# Fitting a nanobody to AmmeMemoRadiSam system protein B

A lysine stands on a target helix among several glutamates, a positive charge in largely acidic surroundings. The target is AmmeMemoRadiSam system protein B from Nitrososphaerota, possibly just one domain of it, and the binder is a nanobody. All structures here are modelled, and every effect on binding is a computer's judgement rather than a measurement.

Target sequence: MIIASSDFTHYEPNEFAHEQDKALIEPILDLDIEQFYKVLHEKNVTACGYGAIASTMVACKKLGATKGELLKYATSGDVMGDTSSVVGYGSIIFT

Starting nanobody: QVQLQESGGGLVQAGGSLRLSCAASGSVTSINTGGWYRQAPGKQREFVAISIRDTINYAGSVKGRFTISRDNAKNTVYLQMNSLEPEDTAVYYCNVLLRGRNYWGQGTQVTVSA

Here is the predicted structure of the unmutated complex.
């Protein structure tokens, strides 16, 4: 059981951050490293925020984890009202 | 190939309730991730609610009044809207994620009158 907290999308409009983060979070929860990288490349996402997550996924799979569970997801725009440039963030537990 | 059909909008008096539905059809297996957004006249579309698997988040302005839910047997996402206020007047759009792609509905009008 490993808990990871991370930033996701940085400095994008709120709706874009929601769309991008949702698409990337799904393969993370499935511990599907190949699909995760595929989506990253298709969306041309930089390693900022998402880079450390791939390393955590690899480590968790080696330790026997089979899935992730999302404990929290929000953007700064969801909380603070400024929706023009947000940070997506959340935490995932791997089991 | 995937189509979203929104329903449940309409005219309601302040303090009333509506339940919006967003049914997915076509090559759909199950909906794990969905959300609701809204656009009032002259404003940008804004976040209302999101469900990622079992994890839910709401915009601050609707928290405690709106509830998002899913029925995977019907491939449908719901938004229960209680204690409606005139400021909730907008076109409401559903969004679902299927196989890495976001799909949007055409929108349903919600009008809250005094």
């Amino acid at each position: 059981m490993i808990i990871a907290s991370s930033d996701f999308t940085h400095y994008e409009p709120n709706e874009f951050a929601h769309e991008q983060d949702k698409a990337l979070i799904e393969p993370i929860l499935d511990l599907d490293i190949e699909q995760f990288y595929k989506v990253l490349h298709e969306k041309n996402v930089t390693a900022c925020g998402y880079g450390a997550i791939a390393s955590t996924m690899v480590a968790c799979k080696k330790l026997g984890a089979t899935k992730g569970e999302l404990l929290k997801y929000a953007t700064s725009g969801d909380v603070m009202g400024d929706t023009s440039s947000v940070v997506g963030y959340g935490s995932i537990i791997f089991t | 190939q995937v189509q979203l059909q929104e329903s449940g909008g309409g005219l309601v008096q302040a303090g009333g309730s509506l339940r919006l539905s967003c049914a997915a059809s076509g090559s759909v297996t199950s909906i794990n991730t969905g959300g609701w957004y809204r656009q009032a006249p002259g404003k940008q579309r804004e976040f209302v609610a999101i469900s990622i698997r079992d994890t839910i988040n709401y915009a601050g302005s609707v928290k405690g009044r709106f509830t998002i839910s899913r029925d995977n047997a019907k491939n449908t996402v719901y938004l229960q809207m209680n204690s409606l206020e005139p400021e909730d007047t907008a076109v409401y759009y559903c969004n679902v994620l299927l196989r890495g792609r976001n799909y949007w509905g055409q929108g349903t009008q919600v009008t809250v009158s005094a």

Numbering runs sequentially along each chain, without an antibody numbering scheme. The lysine is target K22, whose helical neighbours include E15, H18, E19 and E26. Beside them lies a target strand running from E69 to Y73. Mutations are always in the binder, and each variant is built on and compared with the working design, the best one so far.

## T33R, L97D and N102K

Binder T33 in CDR1 rests against target K22 and hydrogen-bonds to E26. In CDR3, L97 lies against target K22, A23 and E26, while N102 hydrogen-bonds to K22 and the E19 backbone. Suppose T33R, L97D and N102K were introduced: what would happen to binding?

It would probably weaken greatly, and no reliable pose emerges. Aspartate may be repelled by target E26, and the new positive charges by K22, but these effects cannot be separated.

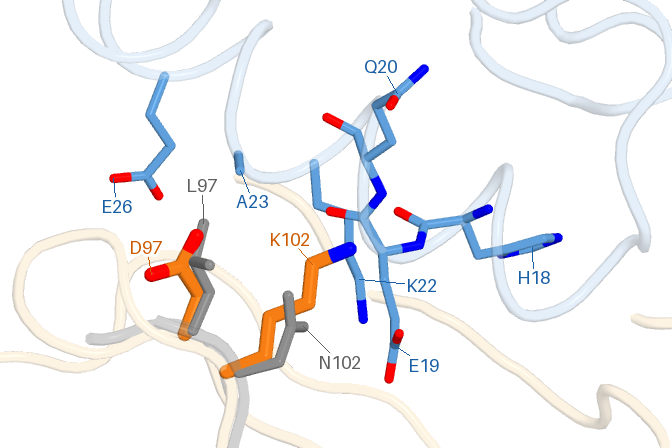
N102K and L97D are overlaid on the earlier pose, with old side chains gray, new ones orange and target residues, including E19, K22 and E26, blue. Dashes in these pictures mark polar contacts in a single prediction; the description keeps to bonds found in a majority of the models.

## R53Y, N57D and N102L

In CDR2, binder R53 touches target L29 and forms a salt bridge with D30, while N57 hydrogen-bonds to target D78. Binder N102 bonds to target E19 and K22. True or false: R53Y, N57D and N102L change predicted binding very little?

False; predicted binding deteriorates sharply, leaving the placement uncertain. Tyrosine cannot form the salt bridge, aspartate would face another acid, and leucine's side chain cannot hydrogen-bond. Any of these could contribute.

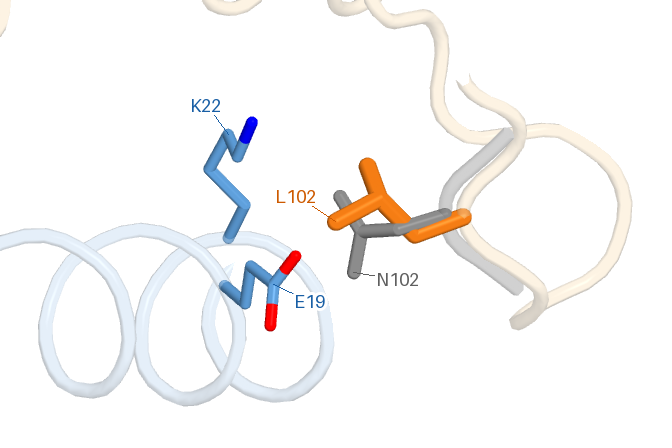
N102L is overlaid on the earlier pose beside target E19 and K22.

## I50L

Binder I50 in CDR2 sits against target K22. Does the I50L variant gain or lose predicted affinity?

It gains affinity in the model and becomes the working design. L50 keeps the contact with target K22 and also reaches Y73. Leucine is the same size as isoleucine but branches farther from the backbone, which probably lets it fit between the lysine's hydrocarbon stem and the aromatic ring.

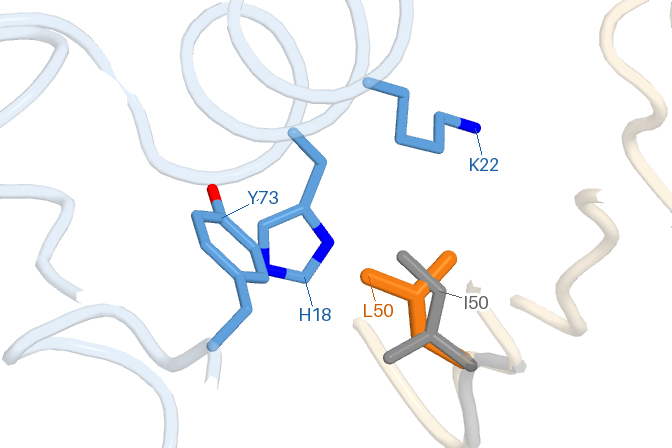
I50L is shown with target H18, K22 and Y73.

## G100A

Binder G100 in CDR3 only grazes target A23 and E26. Is G100A expected to increase affinity?

No; a large decrease is expected, with no dependable pose. The contacts do not explain why one added methyl group matters so much here.

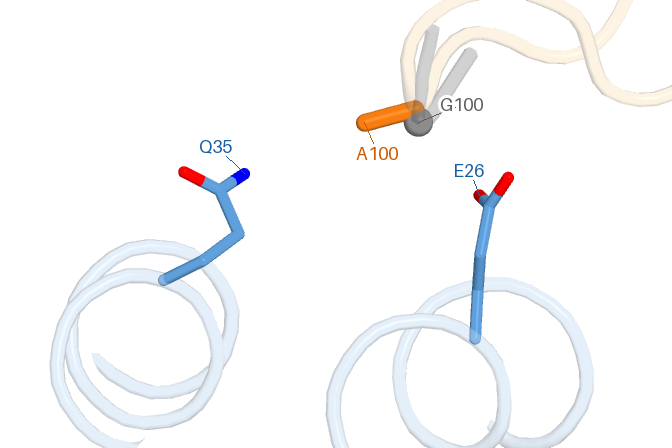
G100A is overlaid on the earlier pose near target E26 and Q35.

## T55Y, N57F and L97Y

Binder T55 in CDR2 touches target L70 and K72 and hydrogen-bonds to the L70 backbone. Binder N57 now touches target A74 as well as bonding to D78, and L97 covers target K22, A23 and E26. Can the T55Y, N57F and L97Y variant out-bind the working design in the model?

No, it is predicted to fall far short, and its position is unresolved. Adding three rings at once may crowd the interface, though none can be blamed individually.

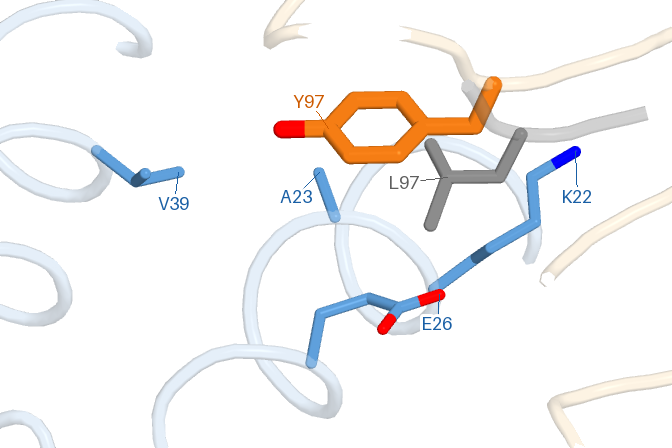
L97Y is shown with target K22, A23, E26 and V39.

## R53N, N57M and N102Q

Binder R53 pairs with target D30, N57 with target D78, and N102 with target E19 and K22. What impact do R53N, N57M and N102Q have on predicted binding strength?

Computed binding strength drops steeply, without a trustworthy pose. The variant removes a charge at 53, replaces a polar amide at 57 and lengthens one at 102, plausibly disturbing several polar contacts together.

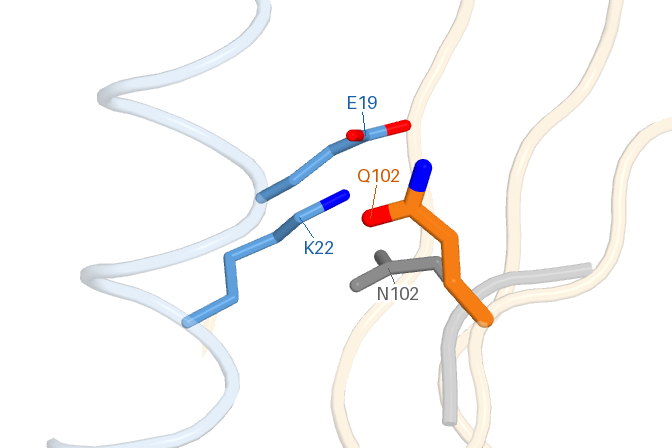
N102Q is overlaid on the earlier pose beside target E19 and K22.

## R53N, A59M and G100V

Binder R53 meets target L29 and D30. Binder A59 in CDR2 brushes target D78, and G100 brushes target A23 and E26. What would happen to binding with R53N, A59M and G100V?

It would likely become much weaker, and the model settles on no clear arrangement. Losing the salt bridge is a possible cause, but the other mutations cloud that reading.

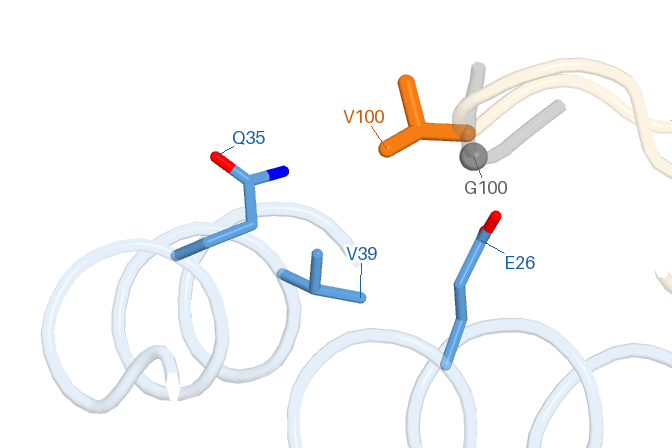
G100V is overlaid on the earlier pose near target E26, Q35 and V39.

## L50I, T55V and L97R

Binder L50 touches target K22 and Y73, T55 lies along target L70 and K72, and L97 rests on target K22, A23 and E26. True or false: L50I, T55V and L97R leave predicted binding about the same?

False; it is predicted to deteriorate badly, with no credible pose. L50I undoes the earlier gain, valine lacks threonine's hydroxyl, and arginine brings positive charge near target K22. Their shares of the loss are unknown.

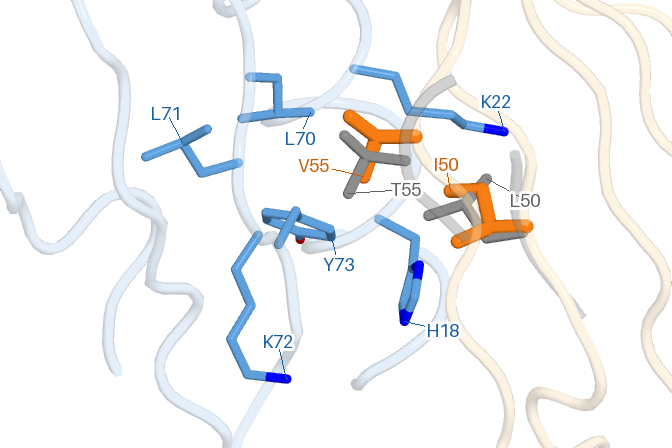
T55V and L50I are shown with target H18, K22 and the strand from L70 to Y73.

## N102G

Binder N102 leans on target E19 and hydrogen-bonds to its backbone and to K22. Does N102G gain or lose affinity in the model?

It loses a great deal of predicted affinity, and the pose becomes unreliable. This mutation stands alone, so the loss belongs to position 102. Asparagine's short amide probably fits here closely, whereas glycine offers no side chain and may loosen the loop.

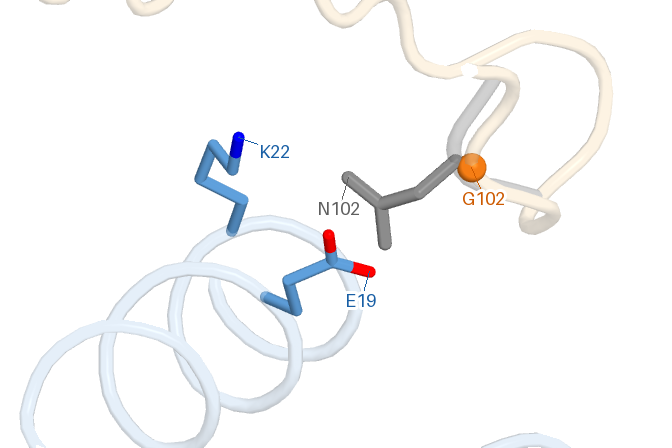
N102G is shown with target E19 and K22.

## T33Q, N57I and A59H

In the working design, binder T33 touches target K22, N57 contacts target A74 and D78, and A59 skims D78. Are T33Q, N57I and A59H expected to increase affinity?

No; a steep decrease is expected, and no convincing complex forms in the model. Extra bulk at 33 and 59, or a branched hydrocarbon beside target D78, could be responsible.

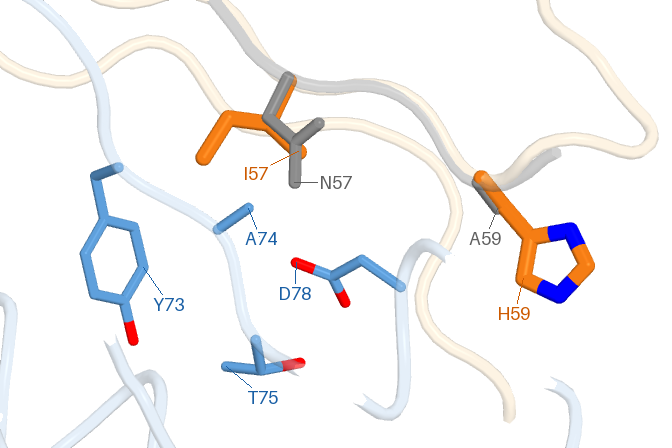
N57I and A59H are overlaid on the earlier pose near target Y73, A74, T75 and D78.

## T29S, T55Y and G100A

Binder T29 in CDR1 has no steady target contact. T55 meets target L70 and K72, and G100 lightly touches target A23 and E26. Can the T29S, T55Y and G100A variant out-bind the working design in the model?

Yes, it is predicted to, and all three mutations carry forward. Y55 lies along target L70, L71, K72 and Y73 and hydrogen-bonds to the Y73 backbone. A100 reaches target V39, while S29 makes no lasting contact.

Elsewhere, binder T33 regains its bond to target E26, and framework Y37 bonds to K22. Binder I52 leaves target K22 and Y73, and N57 trades target D78 for the Y73 backbone.

The ring's broad coverage of the strand is a plausible benefit, but no mutation is isolated. G100A fared badly alone, as did T55Y in other company, so context evidently matters.

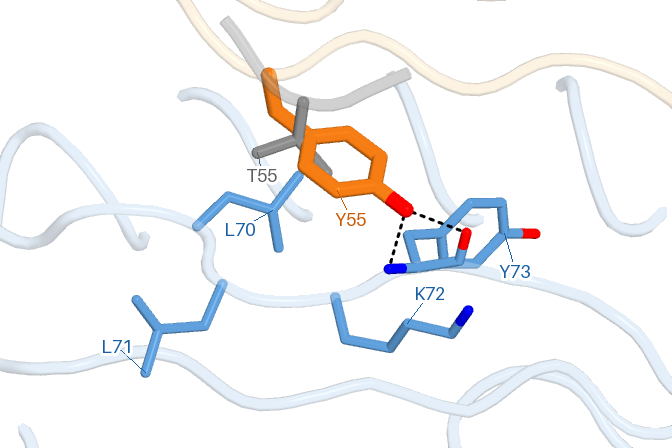
T55Y is shown with target L70, L71, K72 and Y73.

## D54R, N57T and A100Y

Binder D54 in CDR2 has no stable target partner, N57 bonds to the target Y73 backbone, and A100 touches target V39. How do D54R, N57T and A100Y affect predicted binding strength?

Computed binding strength increases, making this the working design. R54 forms a salt bridge with target E69, and Y100 spreads over target E26, P27, Q35 and V39. T57 only grazes target Y73. Binder N32 takes over from T33 in bonding to target E26, which also gains a salt bridge from R53.

Better charge pairing and a ring over the nonpolar proline and valine probably help, though the credit cannot be divided.

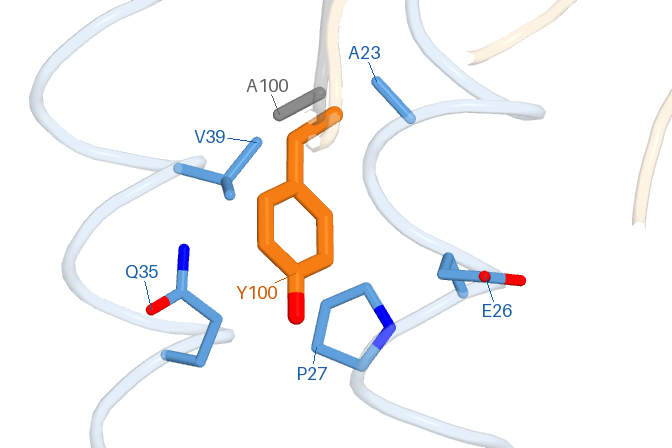
A100Y is shown with target A23, E26, P27, Q35 and V39.

## N32Q, Y55F and N95D

Binder N32 in CDR1 hydrogen-bonds to target E26, Y55 to the target Y73 backbone, and N95 in CDR3 to target K22. Suppose N32Q, Y55F and N95D were introduced: how would binding respond?

It would probably weaken severely, and the binder finds no secure placement. These modest changes lengthen an amide, remove a hydroxyl and add a negative charge near an acidic helix. Precise hydrogen bonding may matter, but which change hurts is unclear.

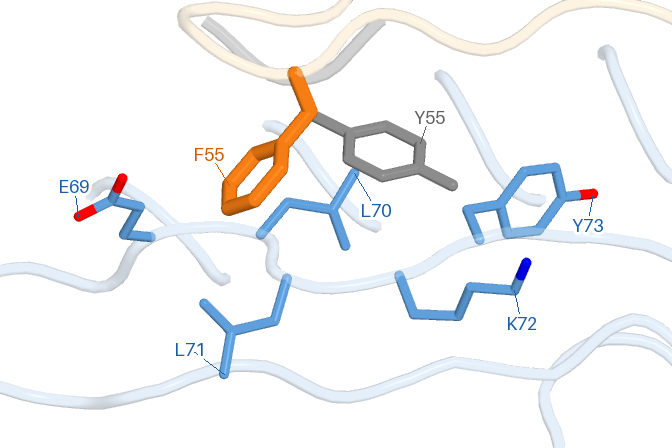
Y55F is overlaid on the earlier pose along the target strand from E69 to Y73.

## T33D, Y55R and Y100E

Binder T33 touches target K22, Y55 covers the target strand, and Y100 covers target E26, P27, Q35 and V39. True or false: T33D, Y55R and Y100E barely alter predicted binding?

False; modelled binding deteriorates greatly, with no well-defined pose. Both rings are lost, and the new acids would lie near target E26, so poorer packing and repulsion may combine.

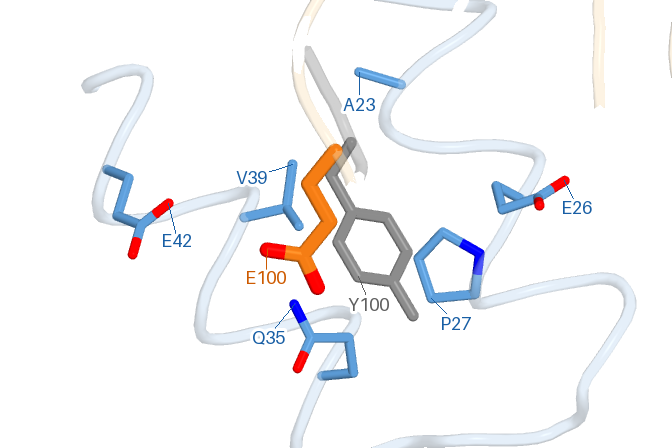
Y100E is overlaid on the earlier pose near target E26, P27, Q35, V39 and E42.

## T57Y, Y100H and N102Q

Binder T57 brushes target Y73, Y100 rests on the patch around target P27 and V39, and N102 holds target E19. Does the T57Y, Y100H and N102Q variant gain or lose predicted affinity?

It loses heavily in the prediction, and its pose is uncertain. Histidine is smaller and more polar than tyrosine, and position 57 may lack room for a ring. Every variant replacing N102 has also fared badly, though only N102G isolates that position.

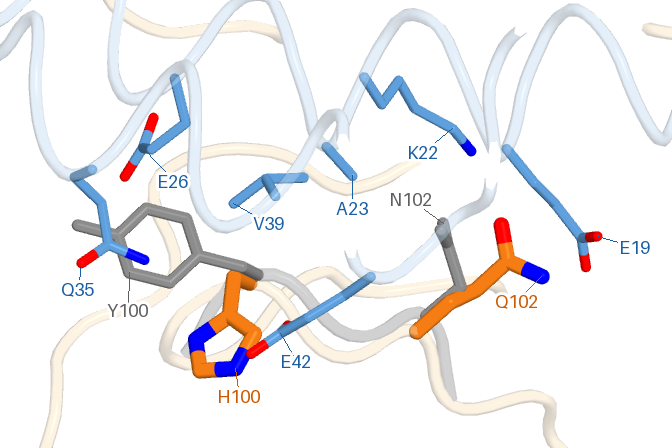
Y100H and N102Q are overlaid on the earlier pose near target E19, K22, E26 and V39.

## L50F

Binder L50 sits against target K22 and Y73. Is L50F expected to increase affinity?

No; a decrease is expected, and leucine stays. F50 keeps target Y73 but touches H18 instead of K22. Binder L97 also loses target K22, and the bond to target E26 passes from N32 back to T33. The larger ring probably disturbs the packing around the lysine.

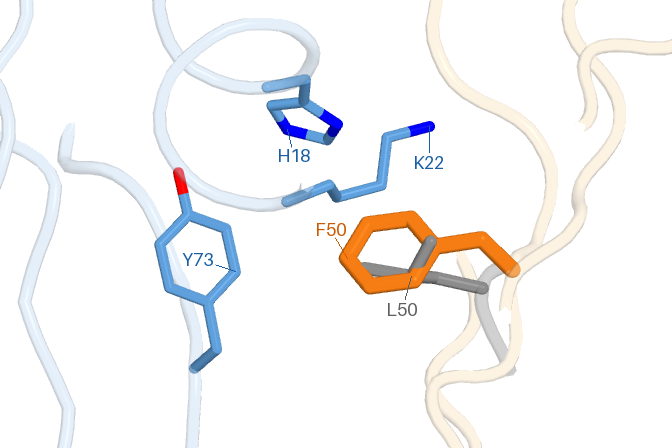
L50F is shown with target H18, K22 and Y73.

## What this target wants from a binder

The best design overall carries T29S, I50L, D54R, T55Y, N57T and G100Y. It is predicted to bind far better than the starting nanobody, with moderate confidence in its interface.

Final sequence: QVQLQESGGGLVQAGGSLRLSCAASGSVSSINTGGWYRQAPGKQREFVALSIRRYITYAGSVKGRFTISRDNAKNTVYLQMNSLEPEDTAVYYCNVLLRYRNYWGQGTQVTVSA

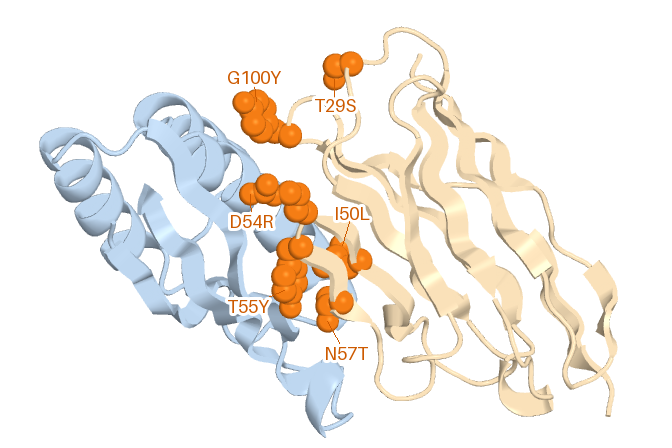
The whole final complex shows the target in pale blue, the binder in pale orange and the side chains changed from the start as orange spheres.

The predictions favor surrounding target K22 with uncharged binder side chains: T33, L50 and L97 for packing, and Y37 and N95 for hydrogen bonds. At position 50, leucine does better than either isoleucine or phenylalanine. Asparagine is favored at 102, against target E19. Binder R45, F47 and W104, never varied, contact the stretch from target E15 to E19, and I52 rests on target I25 and L70.

The best model also has binder arginines at 53 and 54 facing target E26, D30 and E69, with N32 bonding to E26. Tyrosine at 55 covers the target strand, and tyrosine at 100 covers target P27 and V39. Support for these choices is less direct, since they were changed only in combinations.

The predictions argue against removing the side chain at 102 or putting a ring at 50. More tentatively, they disfavor new charges around target K22, giving up binder R53 and replacing either of those tyrosines. A mutation that fares poorly in one setting can still belong in a better combination.